# Fitting a minibinder to ketosteroid isomerase

How does a small protein grip a surface that is partly greasy, partly polar and dotted with both kinds of charge? This site on ketosteroid isomerase from Favolaschia claudopus mixes hydrocarbon side chains with threonines, lysines and aspartates. Covering hydrocarbon is generally favorable, but a polar group stripped of water needs a new partner.

Target sequence: MTAFTLTKAYTEKLFEILFSDPLTGMTTYFDPSIKTIIAQEEKDPIRHTGVYTLDEWKQVGGSITSRLKDRKLVMVPTAIDVAGNKAFVELAGTATQLNGRPYNNRYMWIMIFNDTGKVVEVREYFDTALVQELMQTNP

Starting binder, 92 residues: SDEDLEALDDIEDAIDEAREAAEENPKNVPVPEELIDAIVKLPRKYPGLRAKYFDYVKKANKGDKDDILEALDEFEDEADDLKEELKKKKKQ

Folding the sequences together gives this model.
Amino acid sequence: MTAFTLTKAYTEKLFEILFSDPLTGMTTYFDPSIKTIIAQEEKDPIRHTGVYTLDEWKQVGGSITSRLKDRKLVMVPTAIDVAGNKAFVELAGTATQLNGRPYNNRYMWIMIFNDTGKVVEVREYFDTALVQELMQTNP
Amino acid sequence: SDEDLEALDDIEDAIDEAREAAEENPKNVPVPEELIDAIVKLPRKYPGLRAKYFDYVKKANKGDKDDILEALDEFEDEADDLKEELKKKKKQ
């Protein structure tokens, strides 16, 4: 049995599974006690900043996608770098809001892995002004 | 199909590896790479098998040896049942 070492390839596989089969991907790779942080600790229901459990983080995702045509947000990792037990992932989003405007957000995920290869923390950053526009113009 | 039967064989091999890991160190069961590859090919087609995989992962996260081994036994039973079902369809 080999000790886990985080690599770029492992992280690429994670995103391949996560974006093609989200339930299997999250179940496999995310520790159920994962802590997710969007930008800062204080919750803002319009910009979605705050500290979330996995279930709450899924609810934030649903709140965003419910305001998008076809409930569809296509996200693609555009850069992955690994240092120790951390992955630094840039993501590009593509979607159309219900009001017809684009929702092409850009993301940074800092992902912290434990010794068995599970994600235990995600620090997510994105354009919160774009999220605010989405939330306020697509009720 | 022959690809599904091959994936189920891979799943059963990965279950054997997971059983060994759980017996050695139930508190630190790693993400199984071979199982991930096989499960991605099959869970969408066979929801019962996906449910057993999820039960195993939940038990592995909690780290109780007996619960993990029981979940793996149930997972293997489901894979065996599915193999038998697919072999019947292949004869038709």

All structures and effects on binding here are computed, not measured. Each candidate is compared with the parent sequence, the best design up to that point, and its swaps are carried forward only if it ranks higher.

## Tyr53Phe

What does Tyr53Phe do in the binder's third helix? Predicted affinity falls steeply. The tyrosine hydrogen-bonds to the target's Thr28, whereas the phenylalanine candidate cannot be placed on the target with confidence. Since the two side chains differ only by a hydroxyl, that bond is probably an anchor for the interface.

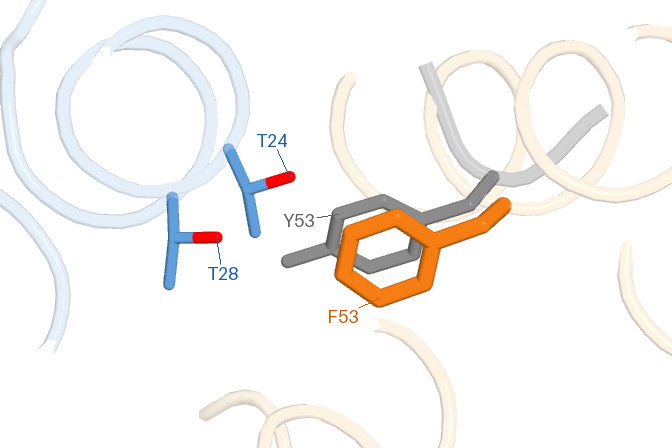
Tyr53Phe beside the target's Thr24 and Thr28, with the old side chain gray, the new one orange and target residues blue. Only one of the repeated predictions is pictured each time, with dashes for its possible hydrogen bonds; the text follows the consensus of the predictions, so the two can differ.

## Glu24Lys

How does the binder respond to Glu24Lys, a charge reversal in its first helix? Predicted affinity is essentially unchanged. The glutamate only grazes the target's Met1, and the lysine finds no lasting partner. Charge seems to matter little this far out on the rim.

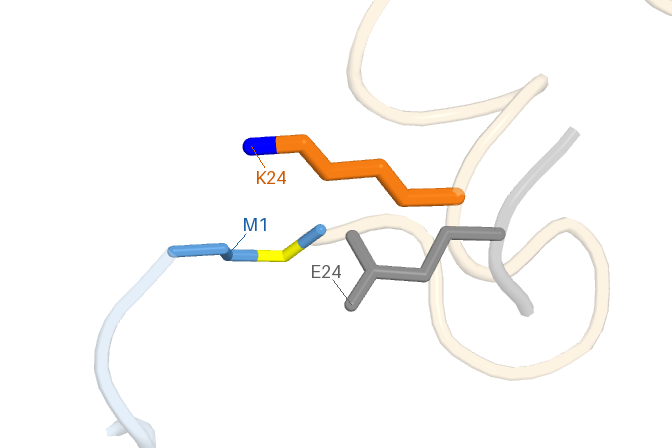
Glu24Lys near the target's Met1.

## Val29Pro

What follows from Val29Pro in the loop after the first helix? The candidate ranks about level with the parent sequence. The valine brushes the target's Thr116, while the proline makes no consistent contact.

Elsewhere, the binder's Val31 loses its backbone hydrogen bond to the target's Thr116 and its contact with Lys118, and the binder's Ile36 leaves the target's Ile17. These interactions appear to be dispensable.

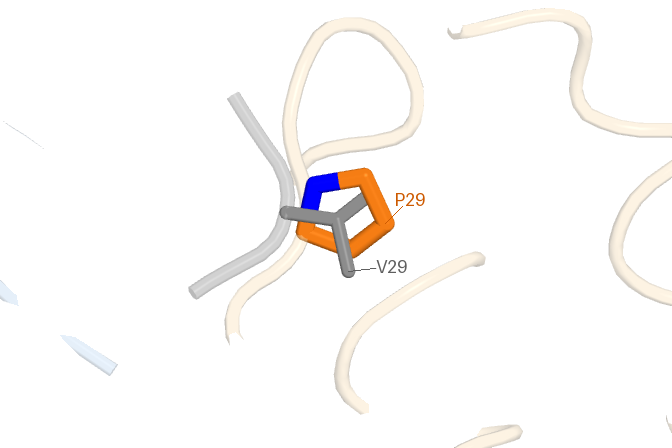
Val29Pro, with no target residue close enough to draw.

## Phe54Trp

How does Phe54Trp fare in the third helix? It is predicted to diminish binding greatly. The phenylalanine lies against the target's Leu23, Thr24 and Thr27, and tryptophan keeps Leu23 and Thr27 but not Thr24.

The binder's Glu33 picks up the target's Lys13, but its Asn28 and Val31 lose their hold on the target's Thr116 and Lys118. Such distant changes suggest that the larger ring fits poorly and nudges the whole binder out of position.

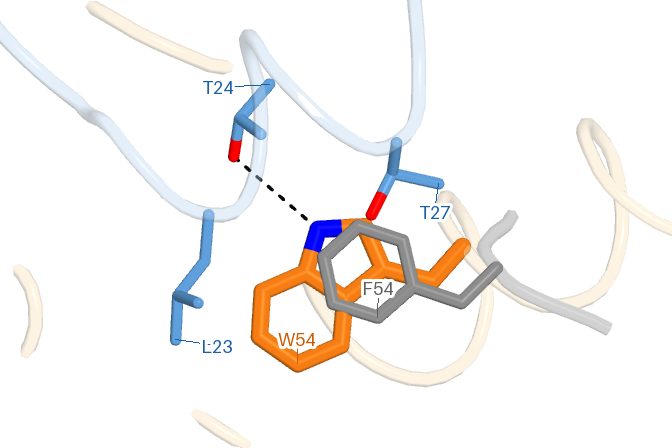
Phe54Trp with the target's Leu23, Thr24 and Thr27.

## Tyr53Leu

Where does Tyr53Leu rank? It comes out far lower than the parent sequence. Leucine is hydrophobic but has no way to reproduce the tyrosine's hydrogen bond to the target's Thr28, and no reliable binding arrangement emerges. A greasy side chain alone is apparently not enough here.

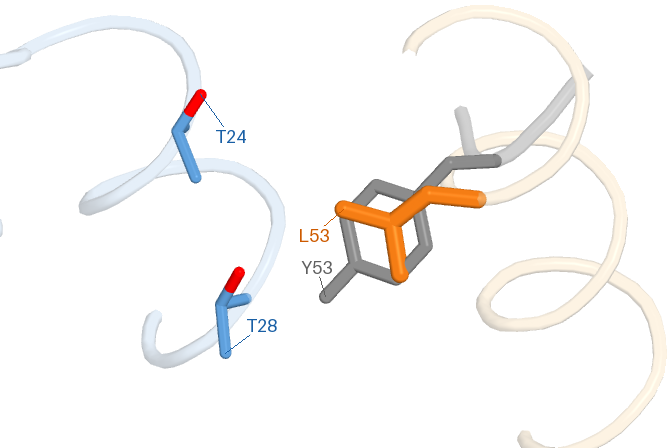
Tyr53Leu next to the target's Thr24 and Thr28.

## Ile39Gln/Val57Ser

What happens with Ile39Gln/Val57Ser, which alters the second and third helices together? Predicted affinity falls sharply. In the parent sequence, Ile39 lightly touches the target's Thr24 and Val57 rests on its Thr27. With both swaps, the binder's placement becomes uncertain.

Threonine carries a methyl group as well as a hydroxyl, so it can suit nonpolar neighbors. Polar replacements may spoil that fit or weaken the binder's own helix packing, but the blame cannot be assigned to either swap.

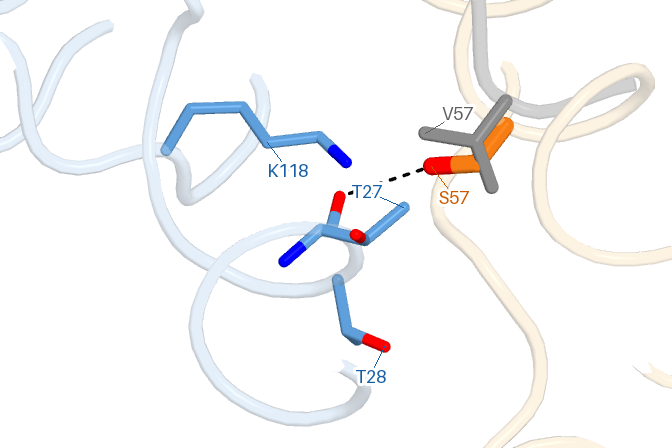
Val57Ser with the target's Thr27, Thr28 and Lys118.

## Arg44Gln

What is the effect of Arg44Gln, in the loop between the second and third helices? The ranking hardly moves. Arginine forms a salt bridge with the target's Asp21 and a hydrogen bond to the backbone of its Ser20, while glutamine only skims those residues.

Exposed salt bridges often contribute little because water competes for the charges. The binder's Arg50, which also pairs with the target's Asp21 in the parent sequence, may help cover the loss.

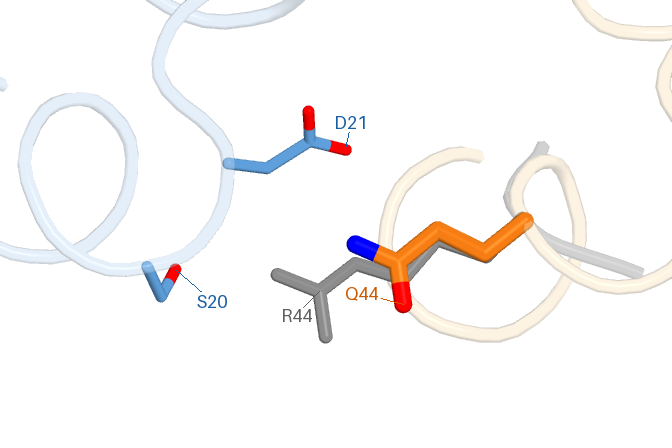
Arg44Gln near the target's Ser20 and Asp21.

## Asn28Asp/Tyr53Lys

How do the loop and helix swaps in Asn28Asp/Tyr53Lys work out? Together they are predicted to diminish binding severely. The binder's Asn28 had touched the target's Thr116 and its Tyr53 had bonded to the target's Thr28, but this candidate has no trustworthy docked structure.

Lysine can donate hydrogen bonds, yet it is flexible, charged and costly to bury. Losing the tyrosine could account for the result, as in the earlier swaps there, though the aspartate's share is unknown.

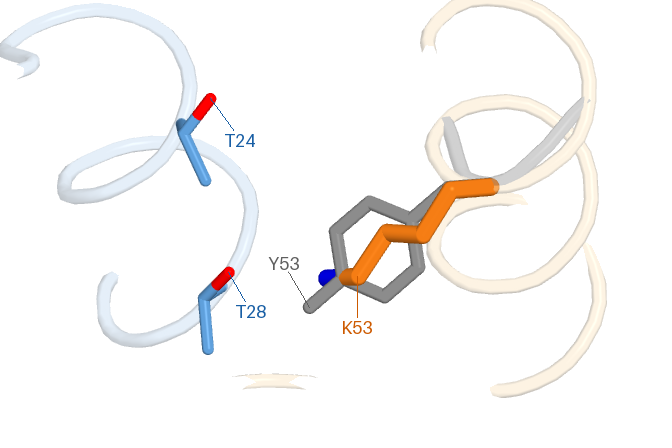
Tyr53Lys, laid onto the earlier design's pose, with the target's Thr24 and Thr28.

## Asn61Asp

What comes of Asn61Asp, farther along the third helix? The candidate ranks lower. Asparagine touches the target's Pro32 and hydrogen-bonds to its Lys118. Aspartate makes a salt bridge with that lysine but leaves Pro32, and the binder's Asn28 and Val31 lose their contacts with the target's Thr116 and Lys118.

Opposite charges are no guarantee of a gain. A carboxylate is harder to pull out of water than an amide, which may outweigh the attraction.

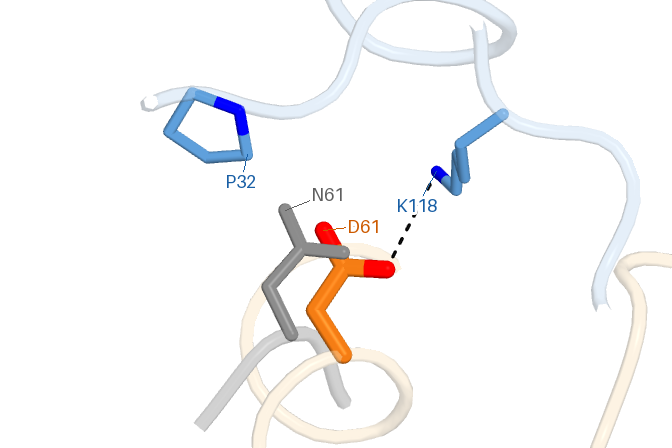
Asn61Asp with the target's Pro32 and Lys118.

## Asn61Val

And what does Asn61Val do at the same position? Predicted affinity falls. Valine cannot hydrogen-bond to the target's Lys118 and only just reaches it. The contact with the target's Pro32 disappears, as do the same binder loop contacts lost with aspartate. Both results suggest a preference for a polar but uncharged side chain.

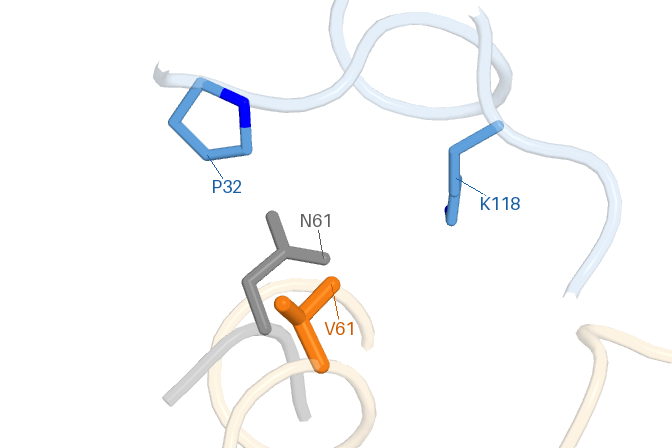
Asn61Val beside the target's Pro32 and Lys118.

## Tyr53Ile

How does Tyr53Ile compare with the parent sequence? It ranks much lower. Short, branched isoleucine offers nothing to the hydroxyl of the target's Thr28, and the complex is no longer modelled with confidence. Every replacement tried here points to the same likely need: a hydroxyl held out on a rigid ring.

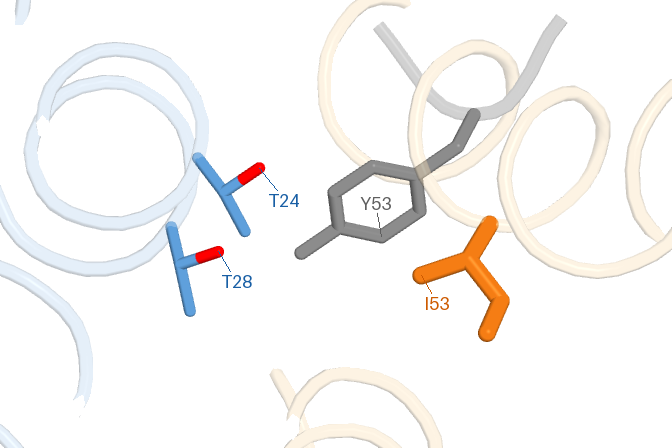
Tyr53Ile near the target's Thr24 and Thr28.

## Pro30Ile

What does Pro30Ile bring to the loop after the first helix? It is predicted to boost binding, and the candidate becomes the parent sequence. Proline contacts the target's Met1, whereas isoleucine settles against its Thr2, Phe4 and Thr116. Covering the phenylalanine with a branched hydrocarbon is a plausible source of the gain.

The improvement comes even though the binder's Val31 gives up its backbone bond to the target's Thr116 and its contact with Lys118. The binder's Arg44 also loses its bond to the target's Ser20.

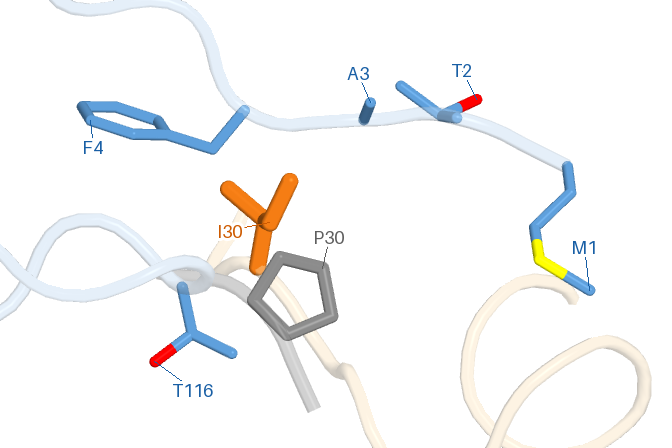
Pro30Ile among the target's Met1, Thr2, Ala3, Phe4 and Thr116.

## Lys91Ala

What changes with Lys91Ala, near the end of the fourth helix? Predicted affinity holds steady, so the lysine stays. Neither side chain engages the target consistently. The binder's Arg44 nestles against the target's Asp21 in this model, but the distant swap offers no obvious explanation for that.

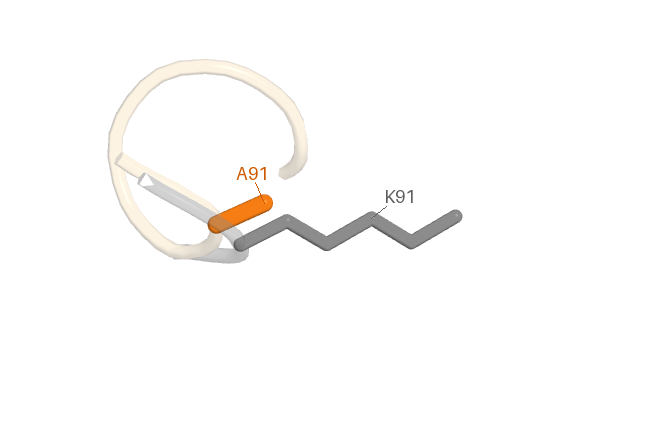
Lys91Ala, with no target residue near enough to show.

## Ile36Pro

How does Ile36Pro play out early in the second helix? Predicted affinity rises, and the proline joins Ile30 in the parent sequence. Before the swap, Ile36 contacts the target's Thr28, and proline keeps that contact while also reaching the target's Ile17.

The binder's Ile39 and Val40 now lean on the target's Thr24 and Asp21, respectively, although its Asp37 comes close to the like-charged Glu16 of the target. Proline is often tolerated near the start of a helix, and its compact ring may let this one sit more snugly.

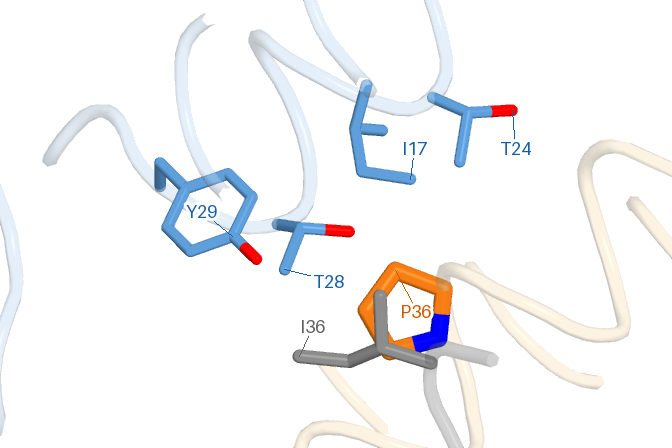
Ile36Pro with the target's Ile17, Thr24, Thr28 and Tyr29.

## Asn28Tyr

What difference does Asn28Tyr make in the binder's loop? It ranks about the same and is not kept. Tyrosine retains the asparagine's contact with the target's Thr116 and extends to its Asp115. Touching more surface seems to earn little here, perhaps because an aromatic ring does not complement a carboxylate's charge.

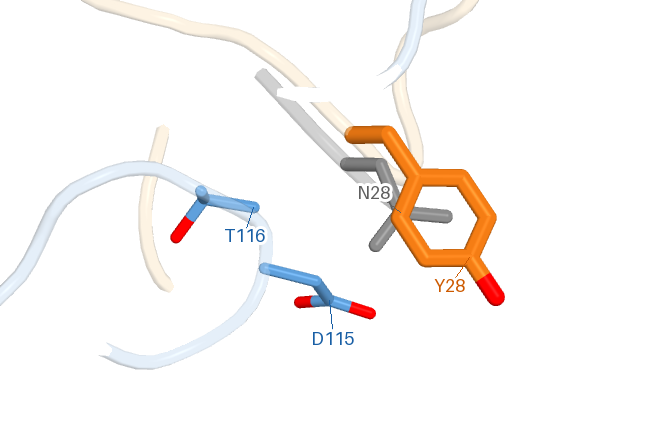
Asn28Tyr beside the target's Asp115 and Thr116.

## Asn28Lys/Asp37Glu

What is the result of Asn28Lys/Asp37Glu, in the loop and second helix? The candidate ranks higher, and both swaps enter the parent sequence. The binder's Lys28 keeps the contact with the target's Thr116 and adds a salt bridge to its Asp115. The binder's Glu37, longer than aspartate, preserves the salt bridge with the target's Lys13 without the close approach to its Glu16.

Added attraction and relieved repulsion are both reasonable explanations. Because the swaps arrive together, neither can be credited alone.

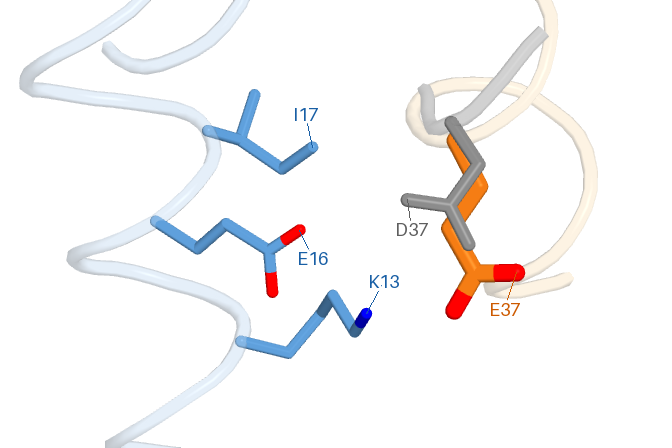
Asp37Glu with the target's Lys13, Glu16 and Ile17.

## Phe54Leu

Where does Phe54Leu leave the design? Predicted affinity is about unchanged, so phenylalanine remains. Leucine holds on to the target's Leu23 and Thr27 but not its Thr24, and the binder's Glu37 sits less closely against the target's Lys13.

An aromatic ring therefore seems optional. Tryptophan also loses the target's Thr24, so its much poorer showing more likely reflects excess bulk than that missing contact.

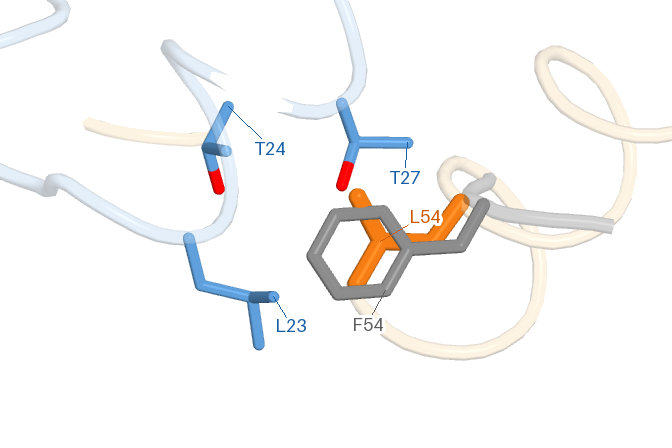
Phe54Leu against the target's Leu23, Thr24 and Thr27.

## The resulting design

Which design ranks highest overall? It is the one carrying Asn28Lys/Pro30Ile/Ile36Pro/Asp37Glu. Its predicted affinity is far above that of the starting binder, and its interface is modelled with confidence.

Final sequence: SDEDLEALDDIEDAIDEAREAAEENPKKVIVPEELPEAIVKLPRKYPGLRAKYFDYVKKANKGDKDDILEALDEFEDEADDLKEELKKKKKQ

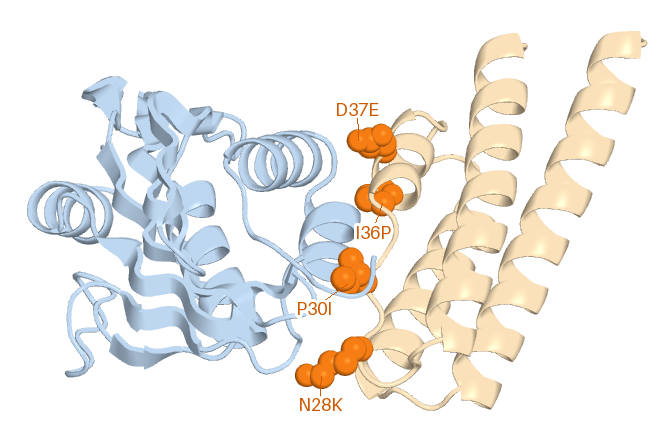
The final complex, with the target pale blue, the binder pale orange and side chains that differ from the start as orange spheres.

## What this target wants from a binder

What do the predictions favor? Above all, they favor tyrosine at binder position 53, hydrogen-bonded to the target's Thr28. Around it they favor moderately sized nonpolar side chains: phenylalanine or leucine at 54 against the target's Leu23 and Thr27, proline at 36 against its Ile17 and Thr28, and isoleucine at 30 against its Phe4 and Thr116.

At the edges, the preferred design has a neutral Asn61 bonded to the target's Lys118. Its Lys28 and Glu37, supported only as a pair, face the target's Asp115 and Lys13. Arg44 and Arg50 meet the target's Asp21, though Arg44 can give way to glutamine with little predicted cost. The swaps tried at binder positions 24, 29 and 91 make little difference.

The predictions argue against replacing the binder's Tyr53, enlarging position 54 to tryptophan, making 39 and 57 polar together, or putting aspartate or valine at 61.